Student: The target is a DUF7716 domain-containing protein from Gammaproteobacteria: MKLINVITDRSSLDESYTIYATTPWTKNSECVVEYEPDDGALPDAAKINGMKYFIEVFLLNEFVEGWLANSNVKPSDEEICQRVIYYAQNDA

The starting nanobody, numbered sequentially, is: QLQLVESGGGLVQAGGSLRLSCTASGSAYRAGWFRQGPGKEREFVAYIFVRDGTVYYADSVKGRFTISRDNAKNTLYLQMNSLKSEDTAVYYCAARSPRNGRIRVWGKGTRVTVSS

In silico complex, binder last:
Amino acid sequence: MKLINVITDRSSLDESYTIYATTPWTKNSECVVEYEPDDGALPDAAKINGMKYFIEVFLLNEFVEGWLANSNVKPSDEEICQRVIYYAQNDA
Amino acid sequence: QLQLVESGGGLVQAGGSLRLSCTASGSAYRAGWFRQGPGKEREFVAYIFVRDGTVYYADSVKGRFTISRDNAKNTLYLQMNSLKSEDTAVYYCAARSPRNGRIRVWGKGTRVTVSS
């Protein structure tokens, strides 16, 4: 799955799941949407593909909703994707 | 190895308050609290983001719980006010490790029991 497509279609995702993506993160990064193991480790699909934790689906939805509520102009899907990537990167 | 140690759990009457603490042994990202009530899945309670201090709360605790951080003590807090019986759970501190794919690290949990 491409990261931009997962972010664009976020409303169809189970909010209890987590997004993992190949670094460096771009709109075209390969990603998987998986249940995070109870111990907090990477799921096998992420490990096999060299992916890192990106964001939980519920946090993605909360962040985008809040950002859109404060935006004067409706952003494009690409603009939303880039803003989410920036948010995930700068959380540290 | 990042290690998280919770404290502050106990028995409290409904309407009461309790403050949980979590001390981290090192650098951590996206620190927060989760809880697991009897017979339930572990659920998100609150996050605080390191860089901008942005906070997120589960709808069930908004207006009652406050997450905060003391960087000097490397400690995360959860102030819980107006407690309800449905807040009864084991509360876990969690944070993302900067290594190993940004995996989540869990504390061992601290039990909170809210009696009527």

All structures and binding effects here are computed, so they are plausible guesses rather than measurements.

What happens with R30S, G101T, I103G and R104H in the binder?

Tutor: Predicted affinity falls. In the starting design, binder Arg30 forms a salt bridge with target Asp91, and binder Arg104 with target Glu36 and Glu56. Removing both arginines may weaken the charge match, but the candidate has no reliable pose to confirm that.

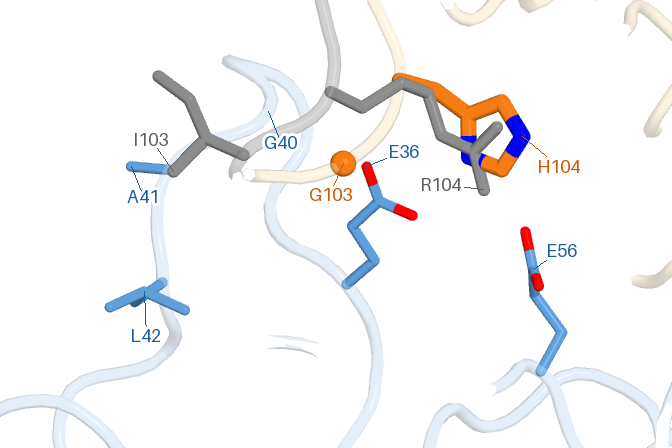
R104H and I103G, with old side chains gray, new ones orange, and target residues including Glu36, Gly40 and Glu56 blue. These views use one predicted model apiece and draw its polar contacts as dashes; the text goes by what most predictions agree on, which may be fewer bonds.

Student: What about Y29H, R30S, R102D and I103G?

Tutor: This scores below the start. It removes the Arg30 salt bridge and the side chains resting on target Trp25 and Tyr53 (binder Arg102) and on Ala41 and Leu42 (binder Ile103). Where the replacements sit is uncertain.

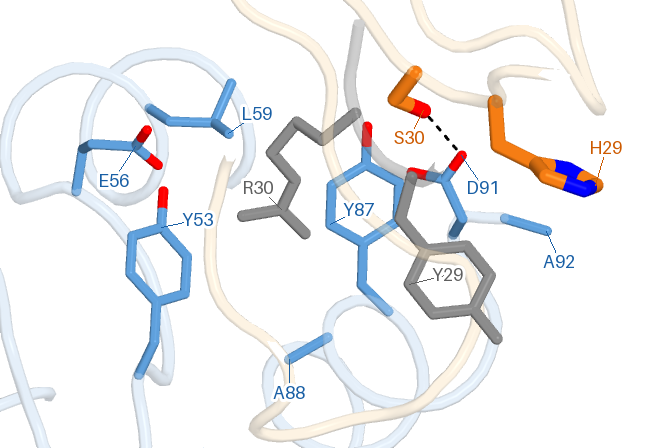
R30S and Y29H, with target Tyr53, Asp91 and Ala92.

Student: And R30Y, F49W, V50A and Y56A?

Tutor: The set is predicted to be deleterious. Binder Phe49 and Tyr56 originally lie against target Leu59. Tryptophan might crowd that spot and alanine leave a gap, though the new complex cannot be placed confidently.

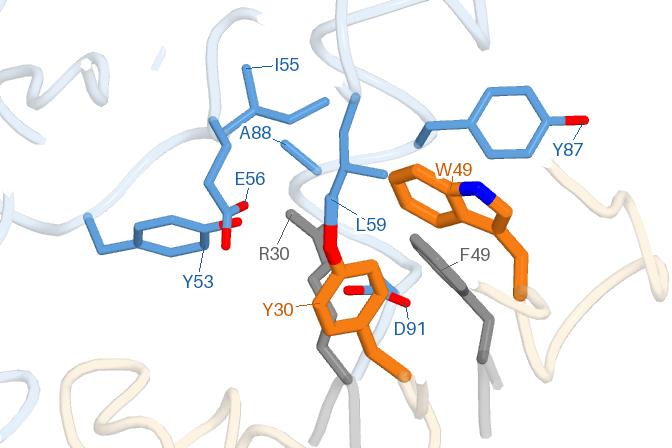
R30Y and F49W, with target Tyr53, Leu59 and Asp91.

Student: How do Y29L, R51S, N100R and G101K fare?

Tutor: Predicted affinity drops. Binder Gly101 makes a backbone hydrogen bond with target Tyr53, which a less flexible lysine might strain. With four mutations and no dependable pose, the cause stays open.

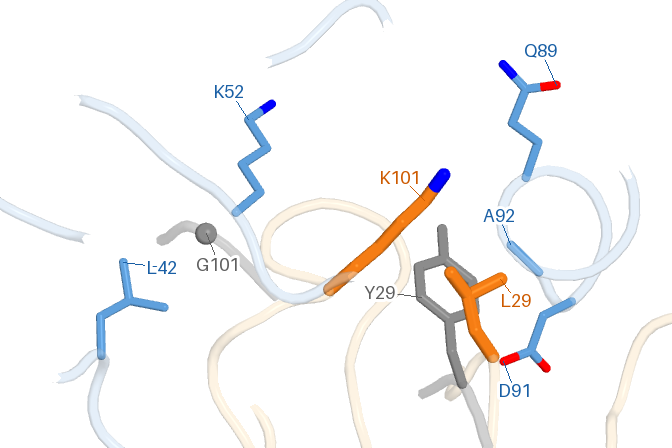
G101K and Y29L overlaid on the earlier pose, with target Leu42, Lys52 and Ala92.

Student: What do R30S, F49M, R99K and R104H do?

Tutor: They score below the start. Binder Arg99 has no stable contact, so losing the salt bridges of Arg30 and Arg104 is a likelier cause. The new contacts are unresolved.

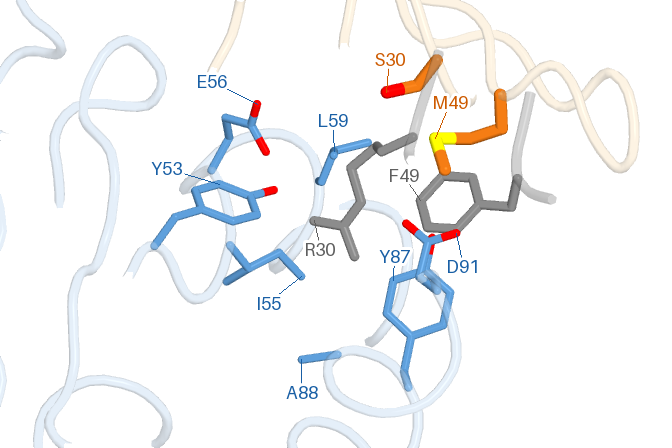
R30S and F49M, with target Tyr53, Leu59 and Asp91.

Student: And R51I, G101T, R102F and I103G?

Tutor: Predicted affinity falls. Phenylalanine's side chain cannot supply the hydrogen bond from binder Arg102 to the target Ala88 backbone, and glycine lacks isoleucine's packing surface. Either could matter, but the binder's placement is unclear.

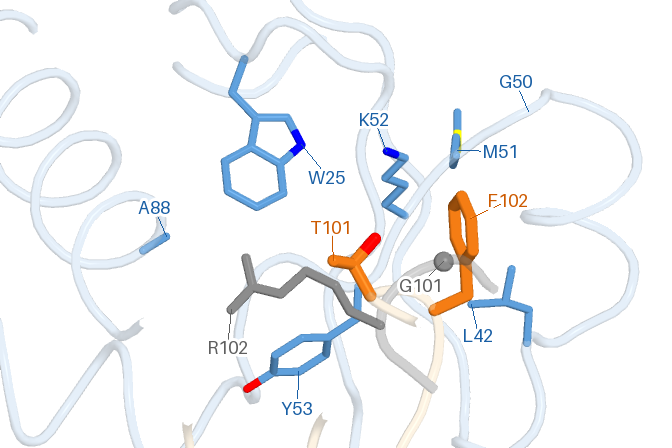
R102F and G101T overlaid on the earlier pose, with target Trp25, Tyr53 and Ala88.

Student: What about Y29R, R30S, G101S and I103G?

Tutor: This is predicted to be deleterious, so the start remains the working design. Binder Tyr29 originally touches target Ala92. An arginine there may not substitute for its lost neighbour Arg30, although no trustworthy pose emerges.

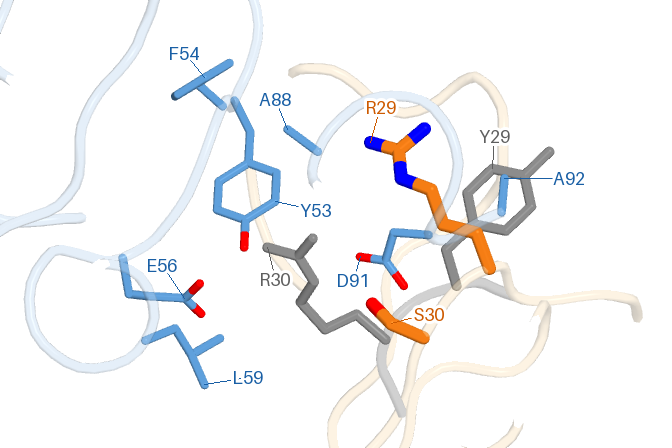
R30S and Y29R overlaid on the earlier pose, with target Tyr53, Asp91 and Ala92.

Student: How about R51S, R102D, I103G and R104H?

Tutor: Predicted affinity rises sharply, and this becomes the working design. The binder shifts, and its Gly103 takes over from position 104 in bonding backbone to backbone with target Gly40. Binder His104 hydrogen-bonds to target Glu36 and lies against Glu36 and Glu56, replacing the arginine's salt bridges. Binder Ser51 lets go of target Asn90, and Asp102 only grazes the target. Elsewhere, binder Tyr29 gains a hydrogen bond to target Asp91, and binder Phe34 meets target Phe58.

Smaller side chains plausibly let the loop settle differently. Each mutation also appears in a lower-scoring candidate, so the credit belongs to the combination.

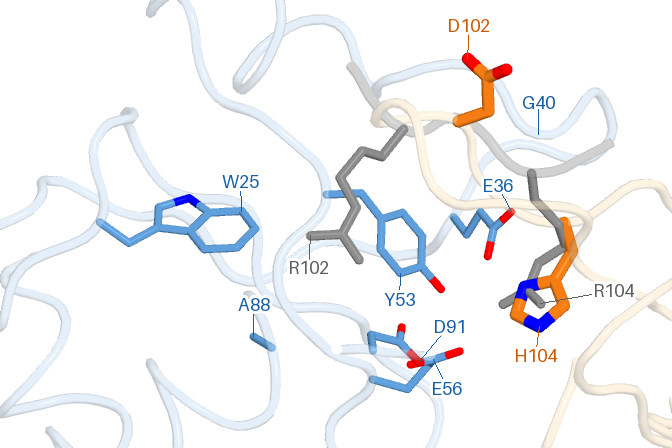
R104H and R102D, with target Glu36, Gly40, Tyr53 and Glu56.

Student: From there, what do Y56F and G103Q do?

Tutor: The candidate scores far below the working design. Phenylalanine keeps the ring that meets target Leu59 and Glu62, while glutamine adds bulk where the binder backbone bonds to target Gly40. That makes G103Q suspect, though it is not isolated and the pose is uncertain.

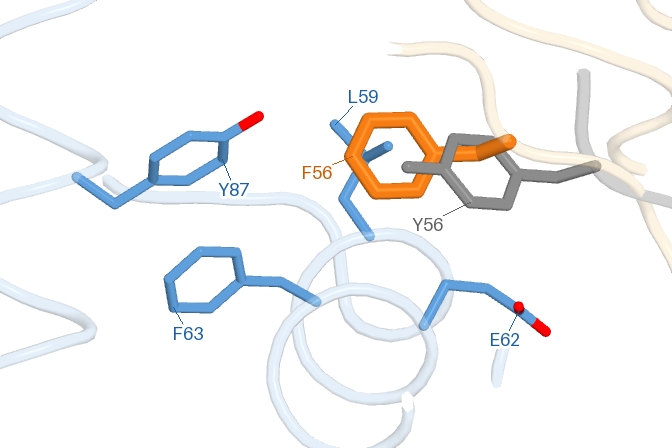
Y56F, with target Leu59, Glu62 and Tyr87.

Student: And R99V with G103H?

Tutor: Predicted affinity falls steeply. Binder position 99 has no lasting contact either way. His103 rests on target Gly40 and Ala41 instead of making glycine's backbone bond, and the pose shifts, suggesting that a side chain here prevents a close approach.

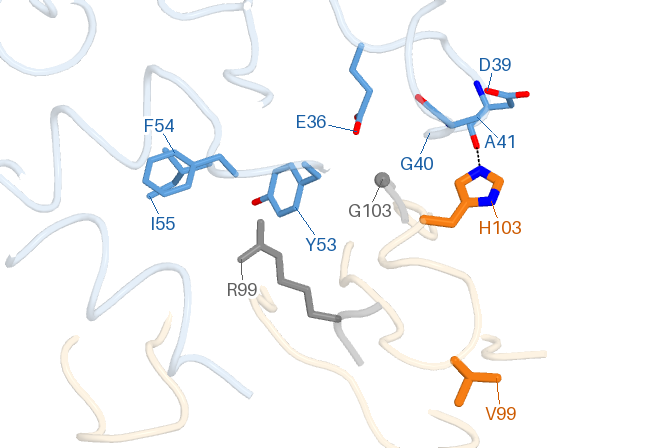
G103H and R99V, with target Gly40, Ala41 and Tyr53.

Student: What about Y56E, R99K, D102I and G103R?

Tutor: They are predicted to be strongly deleterious. Binder Gly103 is lost again, and Y56E trades an aromatic ring for a negative charge that target Glu62 might repel. Without a reliable pose, both explanations are tentative.

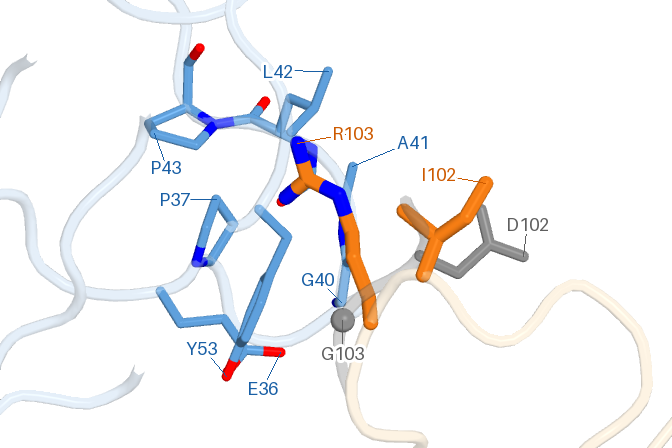
G103R and D102I overlaid on the earlier pose, with target Gly40, Ala41 and Leu42.

Student: How do Y29K and R99G fare?

Tutor: They score far below the working design. Binder Lys29 still touches target Ala92 but loses tyrosine's hydrogen bond and packing with target Asp91, despite having the opposite charge to that aspartate. Glycine at 99 may also loosen the binder's loop.

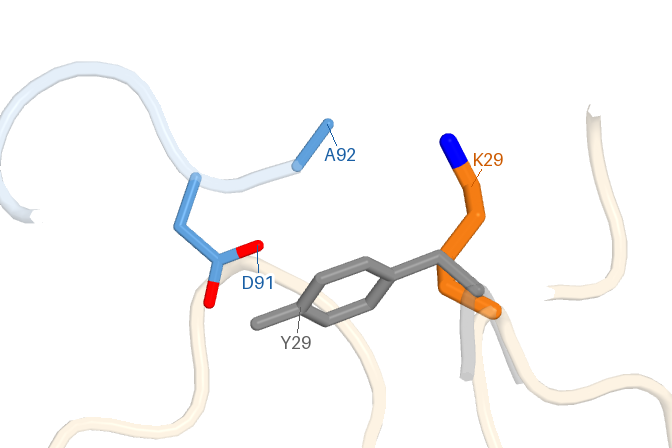
Y29K, with target Asp91 and Ala92.

Student: And F49M, V55T, S97G and R99K?

Tutor: Predicted affinity drops a long way. Binder position 49 trades target Leu59 for Asp91, while binder Tyr29 loses its hold on that aspartate. The other mutated positions make no consistent contact before or after, so any effect of theirs is probably indirect.

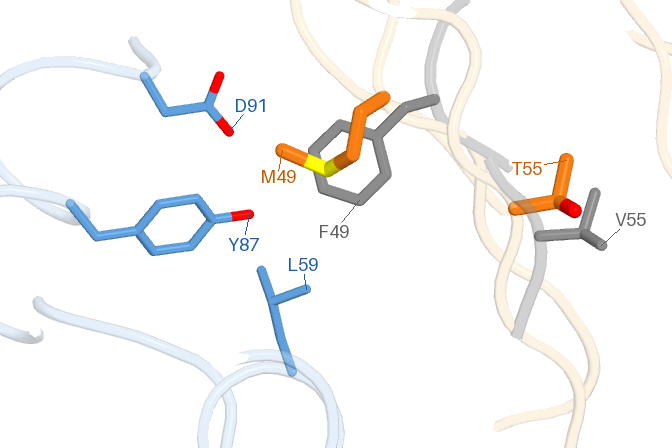
F49M and V55T, with target Leu59, Tyr87 and Asp91.

Student: What about F49M with G101T?

Tutor: This pair is predicted to be beneficial and joins the working design. Binder Met49 only brushes target Leu59 and Tyr87, where phenylalanine sat against Leu59. Binder Thr101, like glycine, hardly touches target Tyr53, while binder Asp102 gains packing with target Ala41. These contacts do not clearly explain the gain, but methionine is evidently acceptable in this setting.

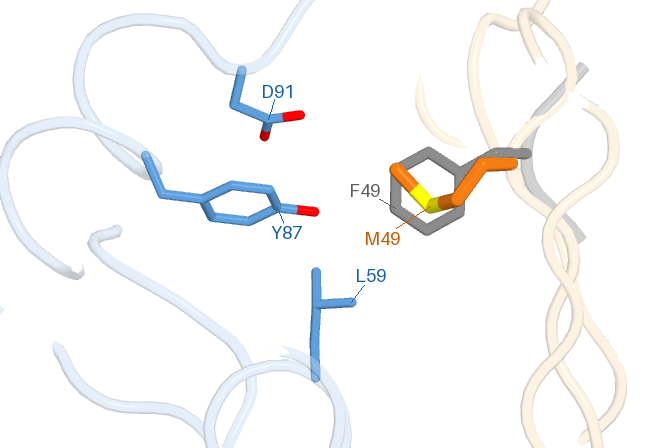
F49M, with target Leu59, Tyr87 and Asp91.

Student: What happens with R96S and D102K?

Tutor: Predicted affinity falls sharply. Binder Ser96 loses arginine's contact with target Tyr53, and binder Lys102 loses aspartate's with target Ala41 and Leu42. The binder's Gly103 backbone bond and its Arg30 salt bridge to target Asp91 also vanish, suggesting that the disturbance spreads.

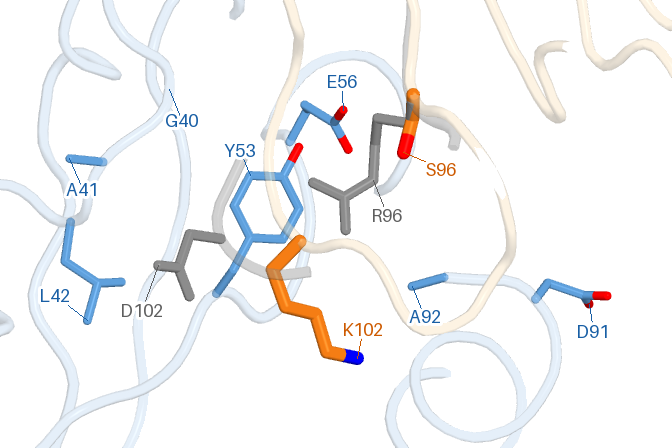
D102K and R96S, with target Ala41, Leu42 and Tyr53.

Student: And Y29H, R30S, M49F and P98S?

Tutor: This scores below the working design. Binder His29 hydrogen-bonds to target Asp91, and binder Phe49 regains target Leu59. However, binder Ser30 loses arginine's hydrogen bond to target Tyr53 and salt bridges to Glu56 and Asp91, which plausibly outweighs those gains.

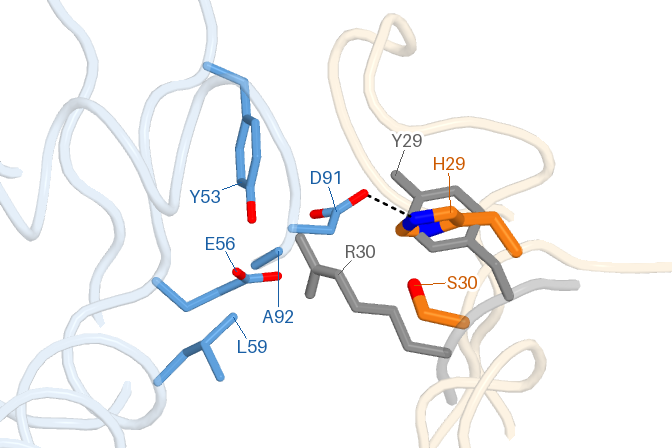
R30S and Y29H, with target Tyr53, Glu56 and Asp91.

Student: How about R96K and G103Y?

Tutor: The pair is predicted to be strongly deleterious. Lysine lacks arginine's flat end for packing against target Tyr53, and tyrosine may obstruct the backbone bond to target Gly40. The new arrangement is too uncertain to separate these effects.

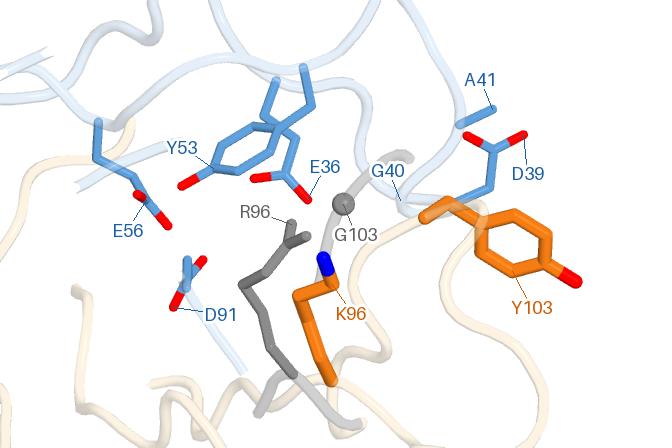
R96K and G103Y overlaid on the earlier pose, with target Gly40 and Tyr53.

Student: Which design comes out best overall?

Tutor: The one carrying F49M, R51S, G101T, R102D, I103G and R104H. It scores far above the start, with a moderately confident predicted interface: QLQLVESGGGLVQAGGSLRLSCTASGSAYRAGWFRQGPGKEREFVAYIMVSDGTVYYADSVKGRFTISRDNAKNTLYLQMNSLKSEDTAVYYCAARSPRNTDGHVWGKGTRVTVSS

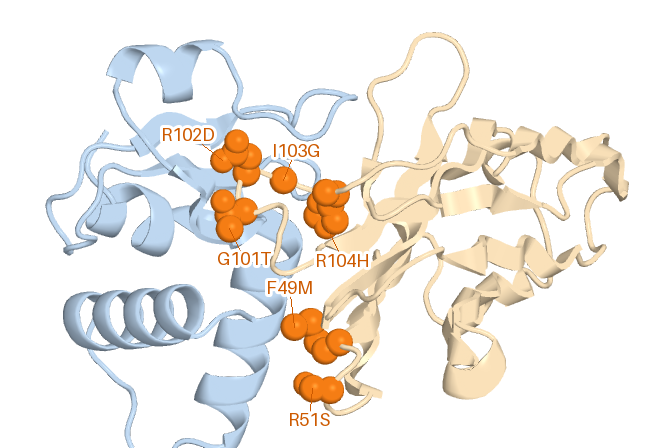
The final complex, with the target pale blue, the binder pale orange and mutated side chains as orange spheres.

Student: What does this target want from a binder?

Tutor: The predictions favor a compact loop, with binder Gly103 bonding to the target Gly40 backbone, His104 hydrogen-bonding to target Glu36 and Glu56, and Asp102 against target Ala41 and Leu42. They also favor long, positive arginines: binder Arg30 bridging target Glu56 and Asp91, and binder Arg96 against target Tyr53. Binder aromatics supply much of the remaining packing, with Tyr29 on target Asp91 and Ala92, Tyr56 on target Leu59 and Glu62, and binder Phe34, Phe44 and Tyr47 around target Phe58.

They disfavor bulk at binder position 103 once the loop sits this way, and every candidate replacing Tyr29, Arg30, Tyr56 or Arg96 scores lower. Because the mutations come in groups, these preferences are inferred from combinations.